# Nanobody edits at a mixed acidic and nonpolar site on RimI

## The chemical problem

The target was the ribosomal protein S18 acetylase RimI from Bacteria, an enzyme that acetylates the N-terminus of ribosomal protein S18. The binder was a nanobody, numbered here sequentially along the chain.

Target sequence: MEIRLLRPDDANMYWDLRLEALSNNPEAFATSYEEAMSKEDPVREVSKRLADPDSFTFGAIWDDEIVGMMTLVTQETNKLKHAAHLIGVYVSPVVRNKGVGSQLLEKTIEKAKEEGYIEKINLSVVTSNESAIRLYEKAGFYTWGVEEKALKMHGDYYDEKHMTLDISDE

Starting nanobody: QVQLQESGGGLVQAGGSLRLSCAGSGRLSNFFILAWFRQAPGKEREFVSSILTLDGTTVYRDSVKGRFTIARDNAANAVYLQMNSLKPEDTAVYYCAAILRGSSQYYWGQGTQVTVSS

Computed backbone of the complex, before any changes:
């Protein structure tokens, strides 16, 4: 298994995993599965996003498939560029309990440190996702807020934890 | 080159049931996603339901949840759509679709007409 930064040529494999993720964890993504299944040229859109200099998507590659993903989004505005956001986190059940989530997170944090200007990483996670919360806490993320009714989906509400990792060397 | 063929469509009264079947020229279990779409006259084709072959996870369009059930039968090499409590709004041509891993292209069947009379 290899963990690496995804490139535009990985767009097909990424899209496969994105559809799986939307099927299994719809509350973790803003785009609905129905919308995703109806897109005319989703691979082209993904290819463009993978080429975007303000985002870094890591994939876990197993048997020429992506089985886990995690995206670090940076900001160009001077007042905001010290903070990055972690989004699009998913690990396929086929590799559950094999440390894939930890390895992806480690690589993503390493990338954030290499950029030099990033001082913290922010994320949001639904409170019911206990395994993801434990993963983030083990990496040093702390909760600074709980947003009640952060998401509304199919008439149900989901609360979110807002978490931060400080990556300054001080 | 995979060919899909739907069957089981027809005319039914509102409140009735139909079961659609989709057969493939190759093993349907080799696909990543098997799905049903529908298209009413003058409207765009819309998603109805899907099943992931990896773990059997199903997804439904909100308007059909609780009324429609997607299922696959590997022994029969088929995917089904059980449609209960049918409404006139369900009138459409229903298409079976299959998606291979690593492909952006859907493989489509020819469609089967479902007509729900009031």

The site is built mostly from helices and mixes two kinds of surface. The target's Trp15, Leu19, Met37 and Val43 offer nonpolar area, while its Asp16, Glu20, Glu34 and Glu65 carry negative charge. A binder has to cover the first without stranding the second away from water or a partner.

In the starting model, the binder's Phe32, Ile33, Phe37, Phe47, Ile99 and Tyr106 covered nonpolar surface. Its Arg61 and Arg101 paired with the target's Glu34 and Glu65, and the backbone of its Gly102 hydrogen-bonded to the target's Asp16. None of the nanobodies described here was made or tested: every structure and every effect on binding is a computed prediction.

## Round 1: threonine 57 to proline, arginine 101 to tryptophan

In CDR2, Thr57 touched the target's Ser23 and hydrogen-bonded to Asn24. In CDR3, Arg101 lay against the target's Glu65 and formed a salt bridge with it. With both edits, predicted binding was much weaker, and the template stayed as it was. The model could not place either new side chain reliably. Tryptophan cannot replace arginine's charge, and proline cannot replace threonine's hydroxyl, which may explain the loss; the two effects were not separated.

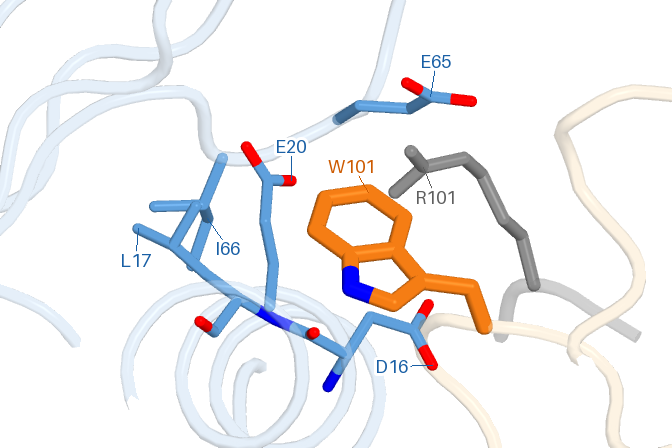
Arginine 101 to tryptophan, laid onto the earlier design's pose, near the target's Asp16, Glu20 and Glu65, with the old side chain gray, the new one orange and the target's residues blue. Throughout, dashed lines are the polar contacts of just the one model drawn; only those that persist from model to model count as bonds in the text.

## Round 2: serine 104 to alanine

Ser104, in CDR3, rested on the target's Val43. Removing its hydroxyl left predicted binding unchanged, and the template was kept. Ala104 made only slight contact with the target's Asn12, Pro42 and Val43. The serine had no hydrogen bond to the target to lose, which probably accounts for the neutral result.

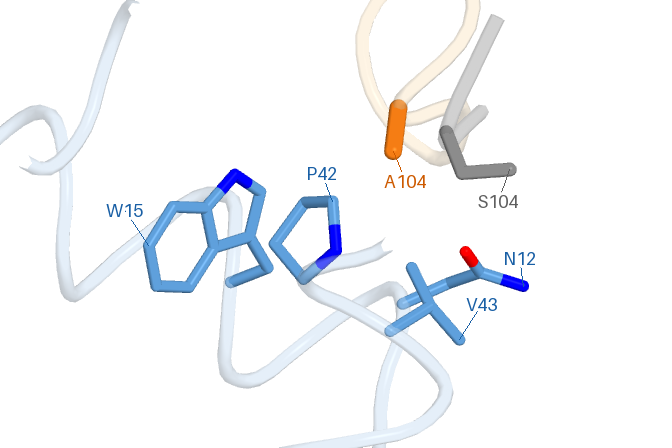
Serine 104 to alanine beside the target's Asn12, Trp15, Pro42 and Val43.

## Round 3: leucine 54 to arginine

Leu54, in CDR2, touched the target's Val94. The arginine came out ahead in the prediction and was carried forward into a new template. Arg54 formed a salt bridge with the target's Glu65, the same acid that Arg101 engaged. A positive charge near this acidic patch was probably worth more than the leucine's small nonpolar contact.

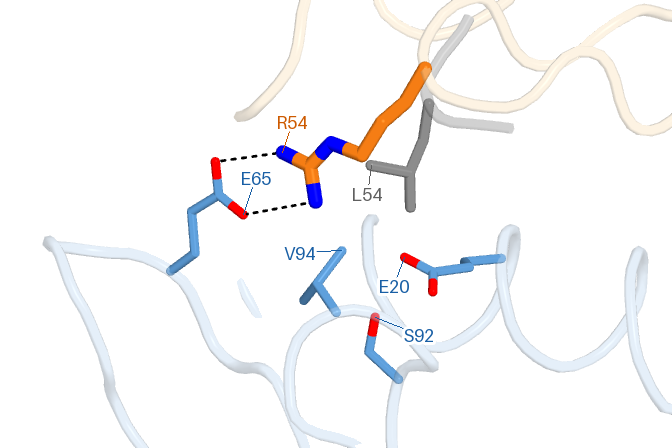
Leucine 54 to arginine near the target's Glu20, Glu65, Ser92 and Val94.

## Round 4: phenylalanine 32 to glutamine

Phe32, in CDR1, packed against the target's Asp16 and Leu19. Exchanging it for glutamine was predicted to diminish binding severely, so the template did not change. Gln32 still touched Asp16 and hydrogen-bonded to its backbone, but contact with Leu19 was gone. In this template, the polar gain apparently did not repay the lost nonpolar cover.

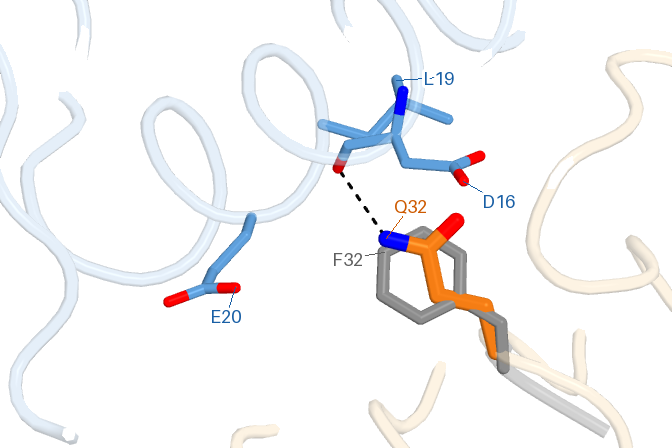
Phenylalanine 32 to glutamine at the target's Asp16, Leu19 and Glu20.

## Round 5: leucine 52 to serine, arginine 101 to lysine, serine 104 to tyrosine

Leu52, in CDR2, packed on the target's Glu20 and Ser23. Arg101 held Glu65, and Ser104 lightly touched Asn12 and Val43. Together the three edits weakened predicted binding, and the template stood.

Ser52 had no lasting contact. Lys101 bridged both Asp16 and Glu65, while Tyr104 packed on the target's Trp15, Leu19 and Val43 and hydrogen-bonded to Asp16. Elsewhere, Phe32 and Ile33 lost Leu19, and Phe37 lost Met37. The bulky tyrosine may have displaced these neighbors, though the combination does not show which edit was responsible.

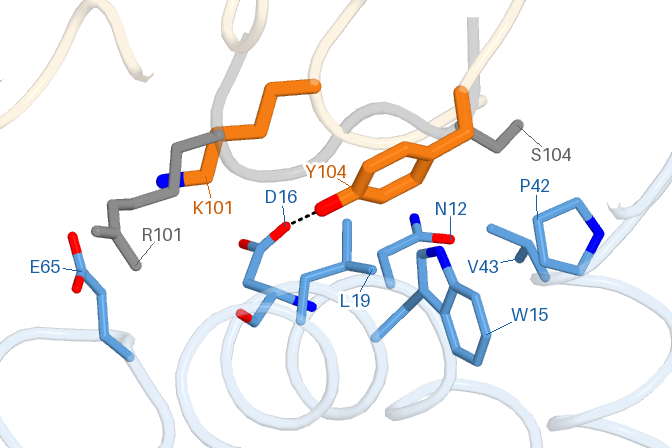
Serine 104 to tyrosine and arginine 101 to lysine among the target's Trp15, Asp16, Leu19, Val43 and Glu65.

## Round 6: arginine 101 to lysine, serine 104 to threonine, tyrosine 106 to arginine

Arg101 and Ser104 had the contacts just described. Tyr106, also in CDR3, packed on the target's Met37 and hydrogen-bonded to its backbone. The trio fell behind in the prediction and was not kept.

Lys101 preserved the salt bridge to Glu65, and Thr104 packed on Val43. Arg54 even gained a salt bridge to Glu20. Arg106 kept the hydrogen bond to Met37's backbone but not the packing. Losing an aromatic ring over a nonpolar residue is a plausible cost, but it was not isolated.

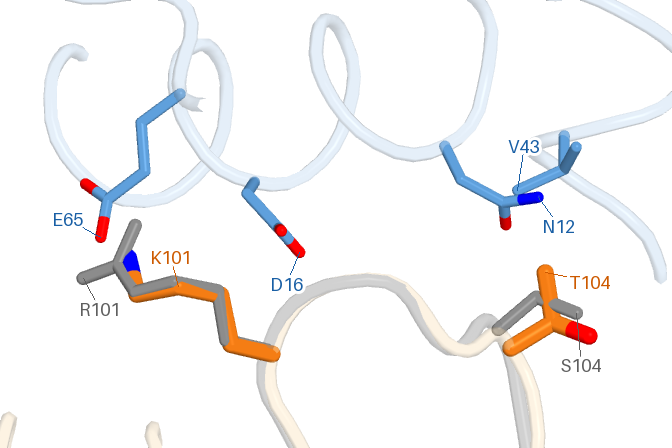
Arginine 101 to lysine and serine 104 to threonine near the target's Asn12, Asp16, Val43 and Glu65.

## Round 7: arginine 101 to glycine

This edit tested position 101 alone, where arginine packed on and bridged to the target's Glu65. Predicted binding was reduced, and arginine stayed in the template. Gly101 made only slight contact with Asp16. Arg54 gained a salt bridge to Glu20 and contact with Val94, and Asp55 gained a hydrogen bond to Asn24, but Phe32 lost Leu19 and Leu52 lost Ser23. Glycine has no side chain to answer Glu65's charge, the likeliest reason for the drop.

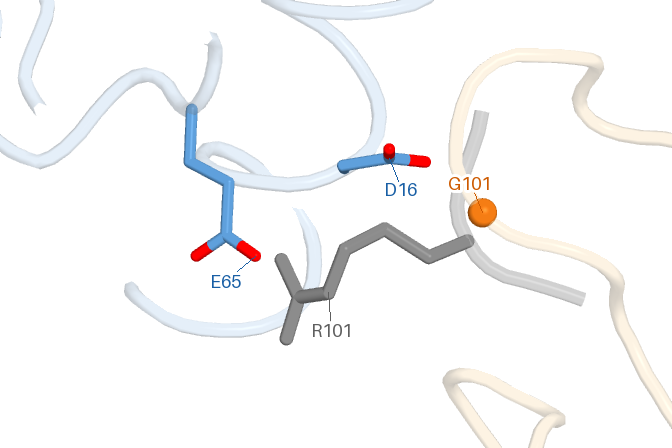
Arginine 101 to glycine at the target's Asp16 and Glu65.

## Round 8: threonine 57 to asparagine, serine 103 to threonine

Thr57 touched the target's Ser23 and hydrogen-bonded to Asn24, whereas Ser103, in CDR3, only grazed Asn12 and Asp16. The pair was predicted to boost binding, and both edits entered the template. Asn57 hydrogen-bonded to Asn24 and to both the side chain and backbone of Ser23; Thr103 remained a marginal contact at Asn12. The added polar bonds suggest that asparagine did most of the work, though neither edit was tried alone.

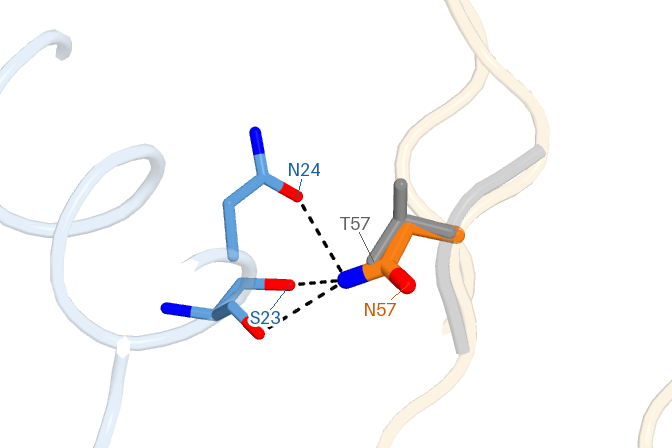
Threonine 57 to asparagine at the target's Ser23 and Asn24.

## Round 9: aspartate 55 to serine, threonine 103 to serine, tyrosine 106 to histidine

Asp55, in CDR2, lightly touched the target's Asn24, and Thr103 lightly touched Asn12. Tyr106 covered Met37 and hydrogen-bonded to its backbone. With all three changed, predicted binding was weaker, and the template was retained. Ser55 and His106 held no steady contact, Ser103 still grazed Asn12, and Ile33 lost Met37. Losing tyrosine's larger aromatic surface is the most visible deficit, but the edits were not separated.

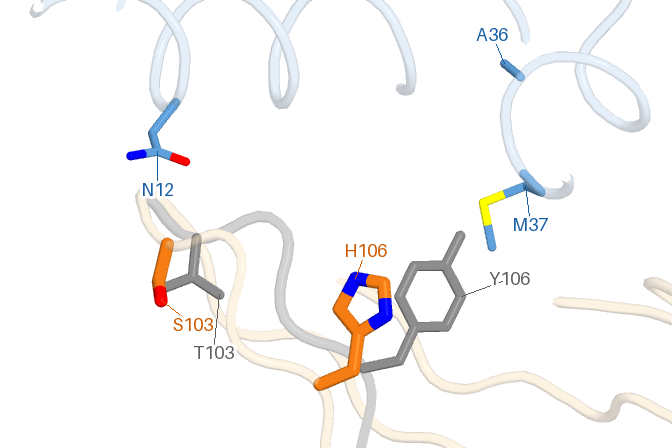
Tyrosine 106 to histidine and threonine 103 to serine near the target's Asn12, Ala36 and Met37.

## Round 10: isoleucine 33 to phenylalanine, aspartate 55 to asparagine

Ile33, in CDR1, packed on the target's Leu19 and Met37; Asp55 made its slight contact with Asn24. The double edit came out far behind in the prediction and was dropped.

Phe33 touched the same two residues, and Asn55 grazed Glu20 and Asn24, but the whole binding pose shifted. Phe32 moved from Leu19 to Asn12, Trp15 and Val43, Ser50 lost its packing on Tyr33, and Leu52 lost Glu20. The larger phenylalanine may not have fitted the original pose, although Asn55 cannot be excluded as a cause.

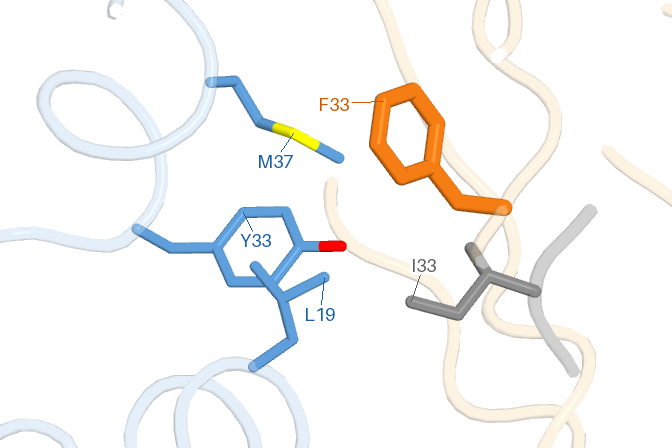
Isoleucine 33 to phenylalanine at the target's Leu19, Tyr33 and Met37.

## Round 11: leucine 52 to glutamine, asparagine 57 to valine, tyrosine 106 to serine

Leu52 packed on the target's Glu20 and Ser23, Asn57 hydrogen-bonded to Ser23 and Asn24, and Tyr106 covered Met37. The three edits together reduced predicted binding, leaving the template intact. Gln52 hydrogen-bonded to Ser23, Val57 only brushed Ser23 and Asn24, and Ser106 reached nothing steadily; Ile33 also lost Met37. Valine cannot form asparagine's side-chain hydrogen bonds, and serine lacks an aromatic ring, so either change could have contributed.

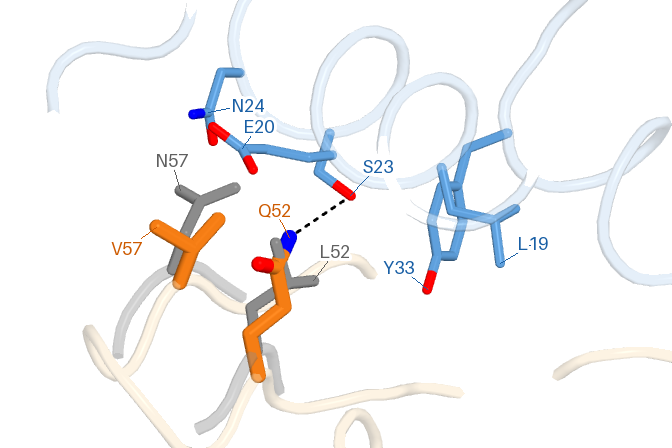
Leucine 52 to glutamine and asparagine 57 to valine near the target's Glu20, Ser23 and Asn24.

## Round 12: isoleucine 99 to tryptophan

Ile99, in CDR3, packed on the target's Met37. Tryptophan in its place made predicted binding far weaker, and the template held. Trp99 packed on Trp15 and Leu19 and hydrogen-bonded to Asp16, and Arg101 gained contact with Asp16, while Phe32 lost Leu19. These contacts do not readily explain so large a loss; the strain of fitting a much bulkier side chain is one possibility.

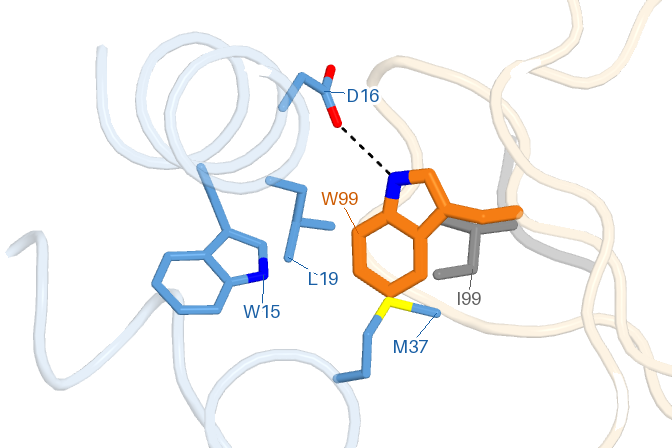
Isoleucine 99 to tryptophan near the target's Trp15, Asp16, Leu19 and Met37.

## Round 13: phenylalanine 32 to glutamine, isoleucine 99 to lysine, serine 104 to alanine

Phe32 packed on the target's Asp16 and Leu19, Ile99 on Met37, and Ser104 lightly touched Asn12 and Val43. Predicted binding was improved by the set, and all three edits were carried forward.

Gln32 touched Asp16 and hydrogen-bonded to its backbone, as in round 4. Lys99 formed a salt bridge with Asp16 and packed on Leu19, Ala104 rested on Pro42, and Arg101 gained contact with Asp16. Lysine's charge, together with its cover of Leu19, may have offset the loss of Phe32, but lysine 99 was never tested alone.

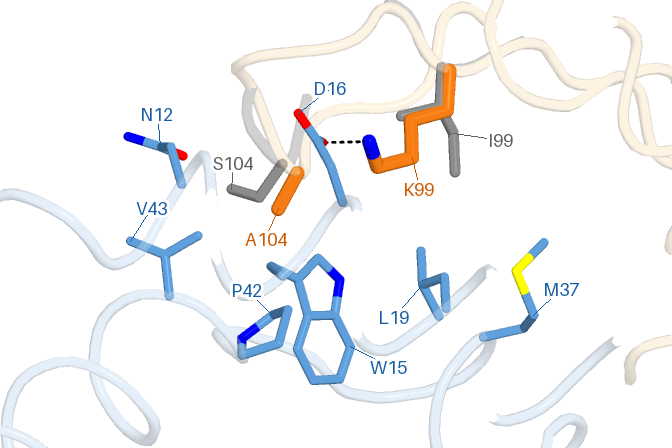
Serine 104 to alanine and isoleucine 99 to lysine among the target's Asp16, Leu19, Met37, Pro42 and Val43.

## Round 14: threonine 103 to tryptophan

Thr103 only grazed the target's Asn12 and Asp16. Predicted binding was unchanged with tryptophan, and threonine was kept. Trp103 made the same marginal contacts, while Ala104 lost Pro42. The new ring apparently found little target surface to cover.

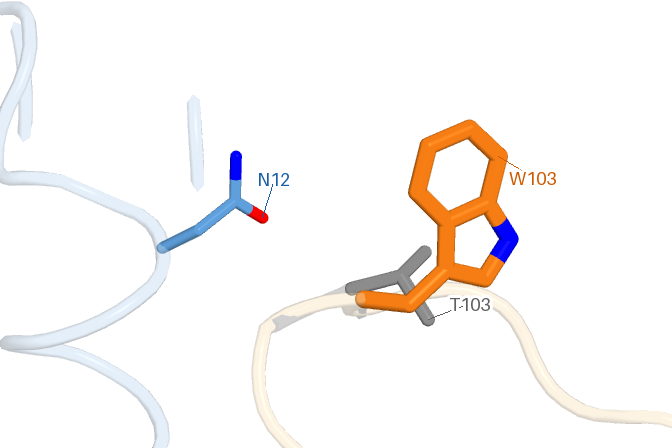
Threonine 103 to tryptophan beside the target's Asn12.

## Round 15: aspartate 55 to glutamate, arginine 101 to glycine, threonine 103 to isoleucine

Asp55 and Thr103 were at the margins, the first near the target's Asn24 and the second near Asn12 and Asp16. Arg101 packed on Asp16 and Glu65 and bridged to Glu65. Collectively, the edits were predicted to diminish binding, and none was adopted. Glu55 brought a negative charge close to Glu20, Gly101 barely met Asp16, and Ile103 stayed marginal; Ala104 lost Pro42. The lost positive charge at 101 fits the result of round 7, and repulsion at 55 may have added to it.

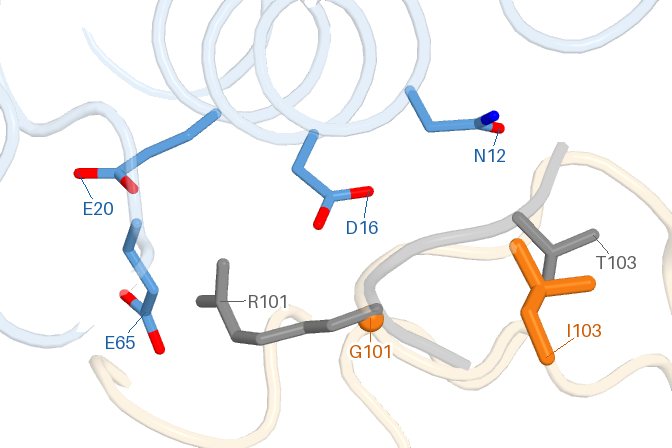
Arginine 101 to glycine and threonine 103 to isoleucine near the target's Asn12, Asp16, Glu20 and Glu65.

## Round 16: isoleucine 33 to glutamate, arginine 101 to threonine

Ile33 packed on the target's Leu19 and Met37, and Arg101 held Glu65 and touched Asp16. The pair left predicted binding far weaker, so the template persisted. Neither new side chain could be placed with confidence. Glutamate puts charge where nonpolar cover had been, and threonine removes charge where it had been paired; both probably hurt, in unknown proportion.

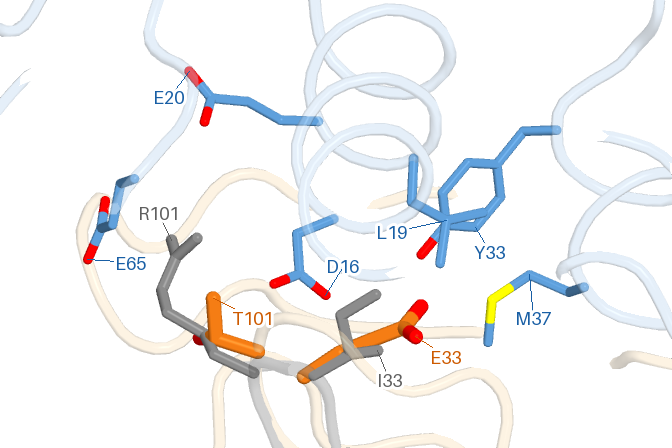
Arginine 101 to threonine and isoleucine 33 to glutamate, laid onto the earlier design's pose, near the target's Asp16, Leu19, Met37 and Glu65.

## Round 17: isoleucine 33 to lysine, serine 50 to alanine

Ile33 had the same contacts as before, and Ser50, in CDR2, packed on and hydrogen-bonded to the target's Tyr33. Predicted binding was again much reduced, and the template survived. The model gave no trustworthy position for either replacement. A charged lysine suits the nonpolar contact with Leu19 and Met37 poorly, and alanine cannot make serine's hydrogen bond, but their shares remain unknown.

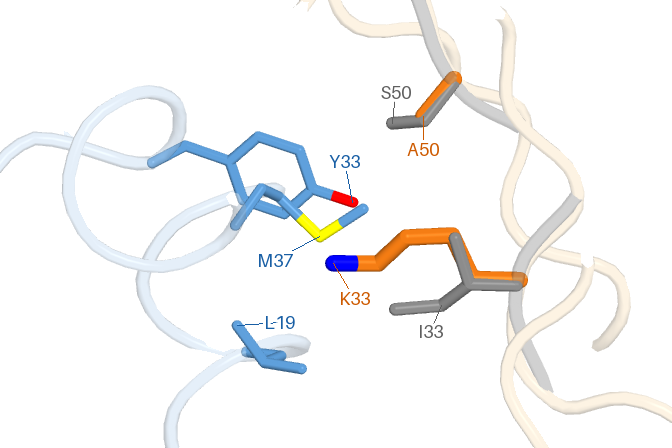
Isoleucine 33 to lysine and serine 50 to alanine, laid onto the earlier design's pose, near the target's Leu19, Tyr33 and Met37.

## The final design

The best design was the template set in round 13. It carried glutamine 32, arginine 54, asparagine 57, lysine 99, threonine 103 and alanine 104, and its predicted binding was far stronger than that of the starting nanobody.

Final nanobody: QVQLQESGGGLVQAGGSLRLSCAGSGRLSNFQILAWFRQAPGKEREFVSSILTRDGNTVYRDSVKGRFTIARDNAANAVYLQMNSLKPEDTAVYYCAAKLRGTAQYYWGQGTQVTVSS

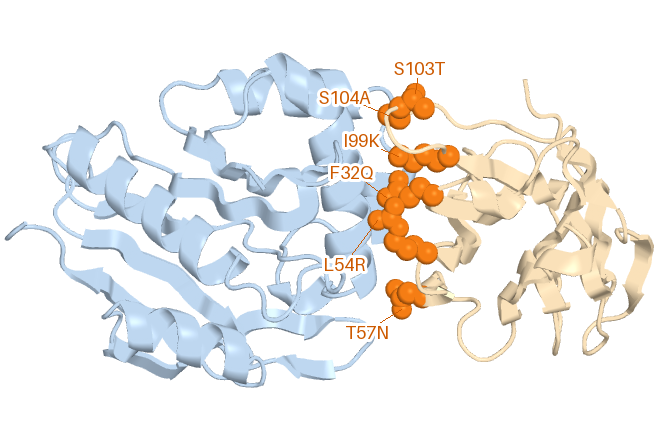
The whole final complex, with the target pale blue, the binder pale orange and the side chains that differ from the start shown as orange spheres.

## What this target wants from a binder

The predictions favor positive charge facing the target's acids. Arginine at 54 and 101 meets Glu65; the gain at 54 and the loss with glycine at 101 were each seen in single edits. Lysine at 101 kept the salt bridge, but appeared only in weaker combinations. Lysine at 99 reaches Asp16 and looks favorable alongside glutamine 32 and alanine 104, whereas tryptophan at 99 is best avoided.

Nonpolar cover matters beside this charge. Isoleucine at 33 suits Leu19 and Met37, and every replacement tried there accompanied a large predicted loss, though always with a second edit. Tyrosine at 106 appears valuable over Met37, with the same caution. Position 32 depends on its surroundings: glutamine was costly alone, yet acceptable in the set that included lysine 99.

At 57, a small polar side chain that can hydrogen-bond to Ser23 and Asn24 is favored, with asparagine the best candidate. Leucine at 52 and serine at 50 are sensibly kept, although their replacements were tested only in combinations. Positions 103 and 104 tolerate some change, and extra bulk at 103 brought no predicted benefit. An added negative charge at 55, close to Glu20, is a doubtful choice.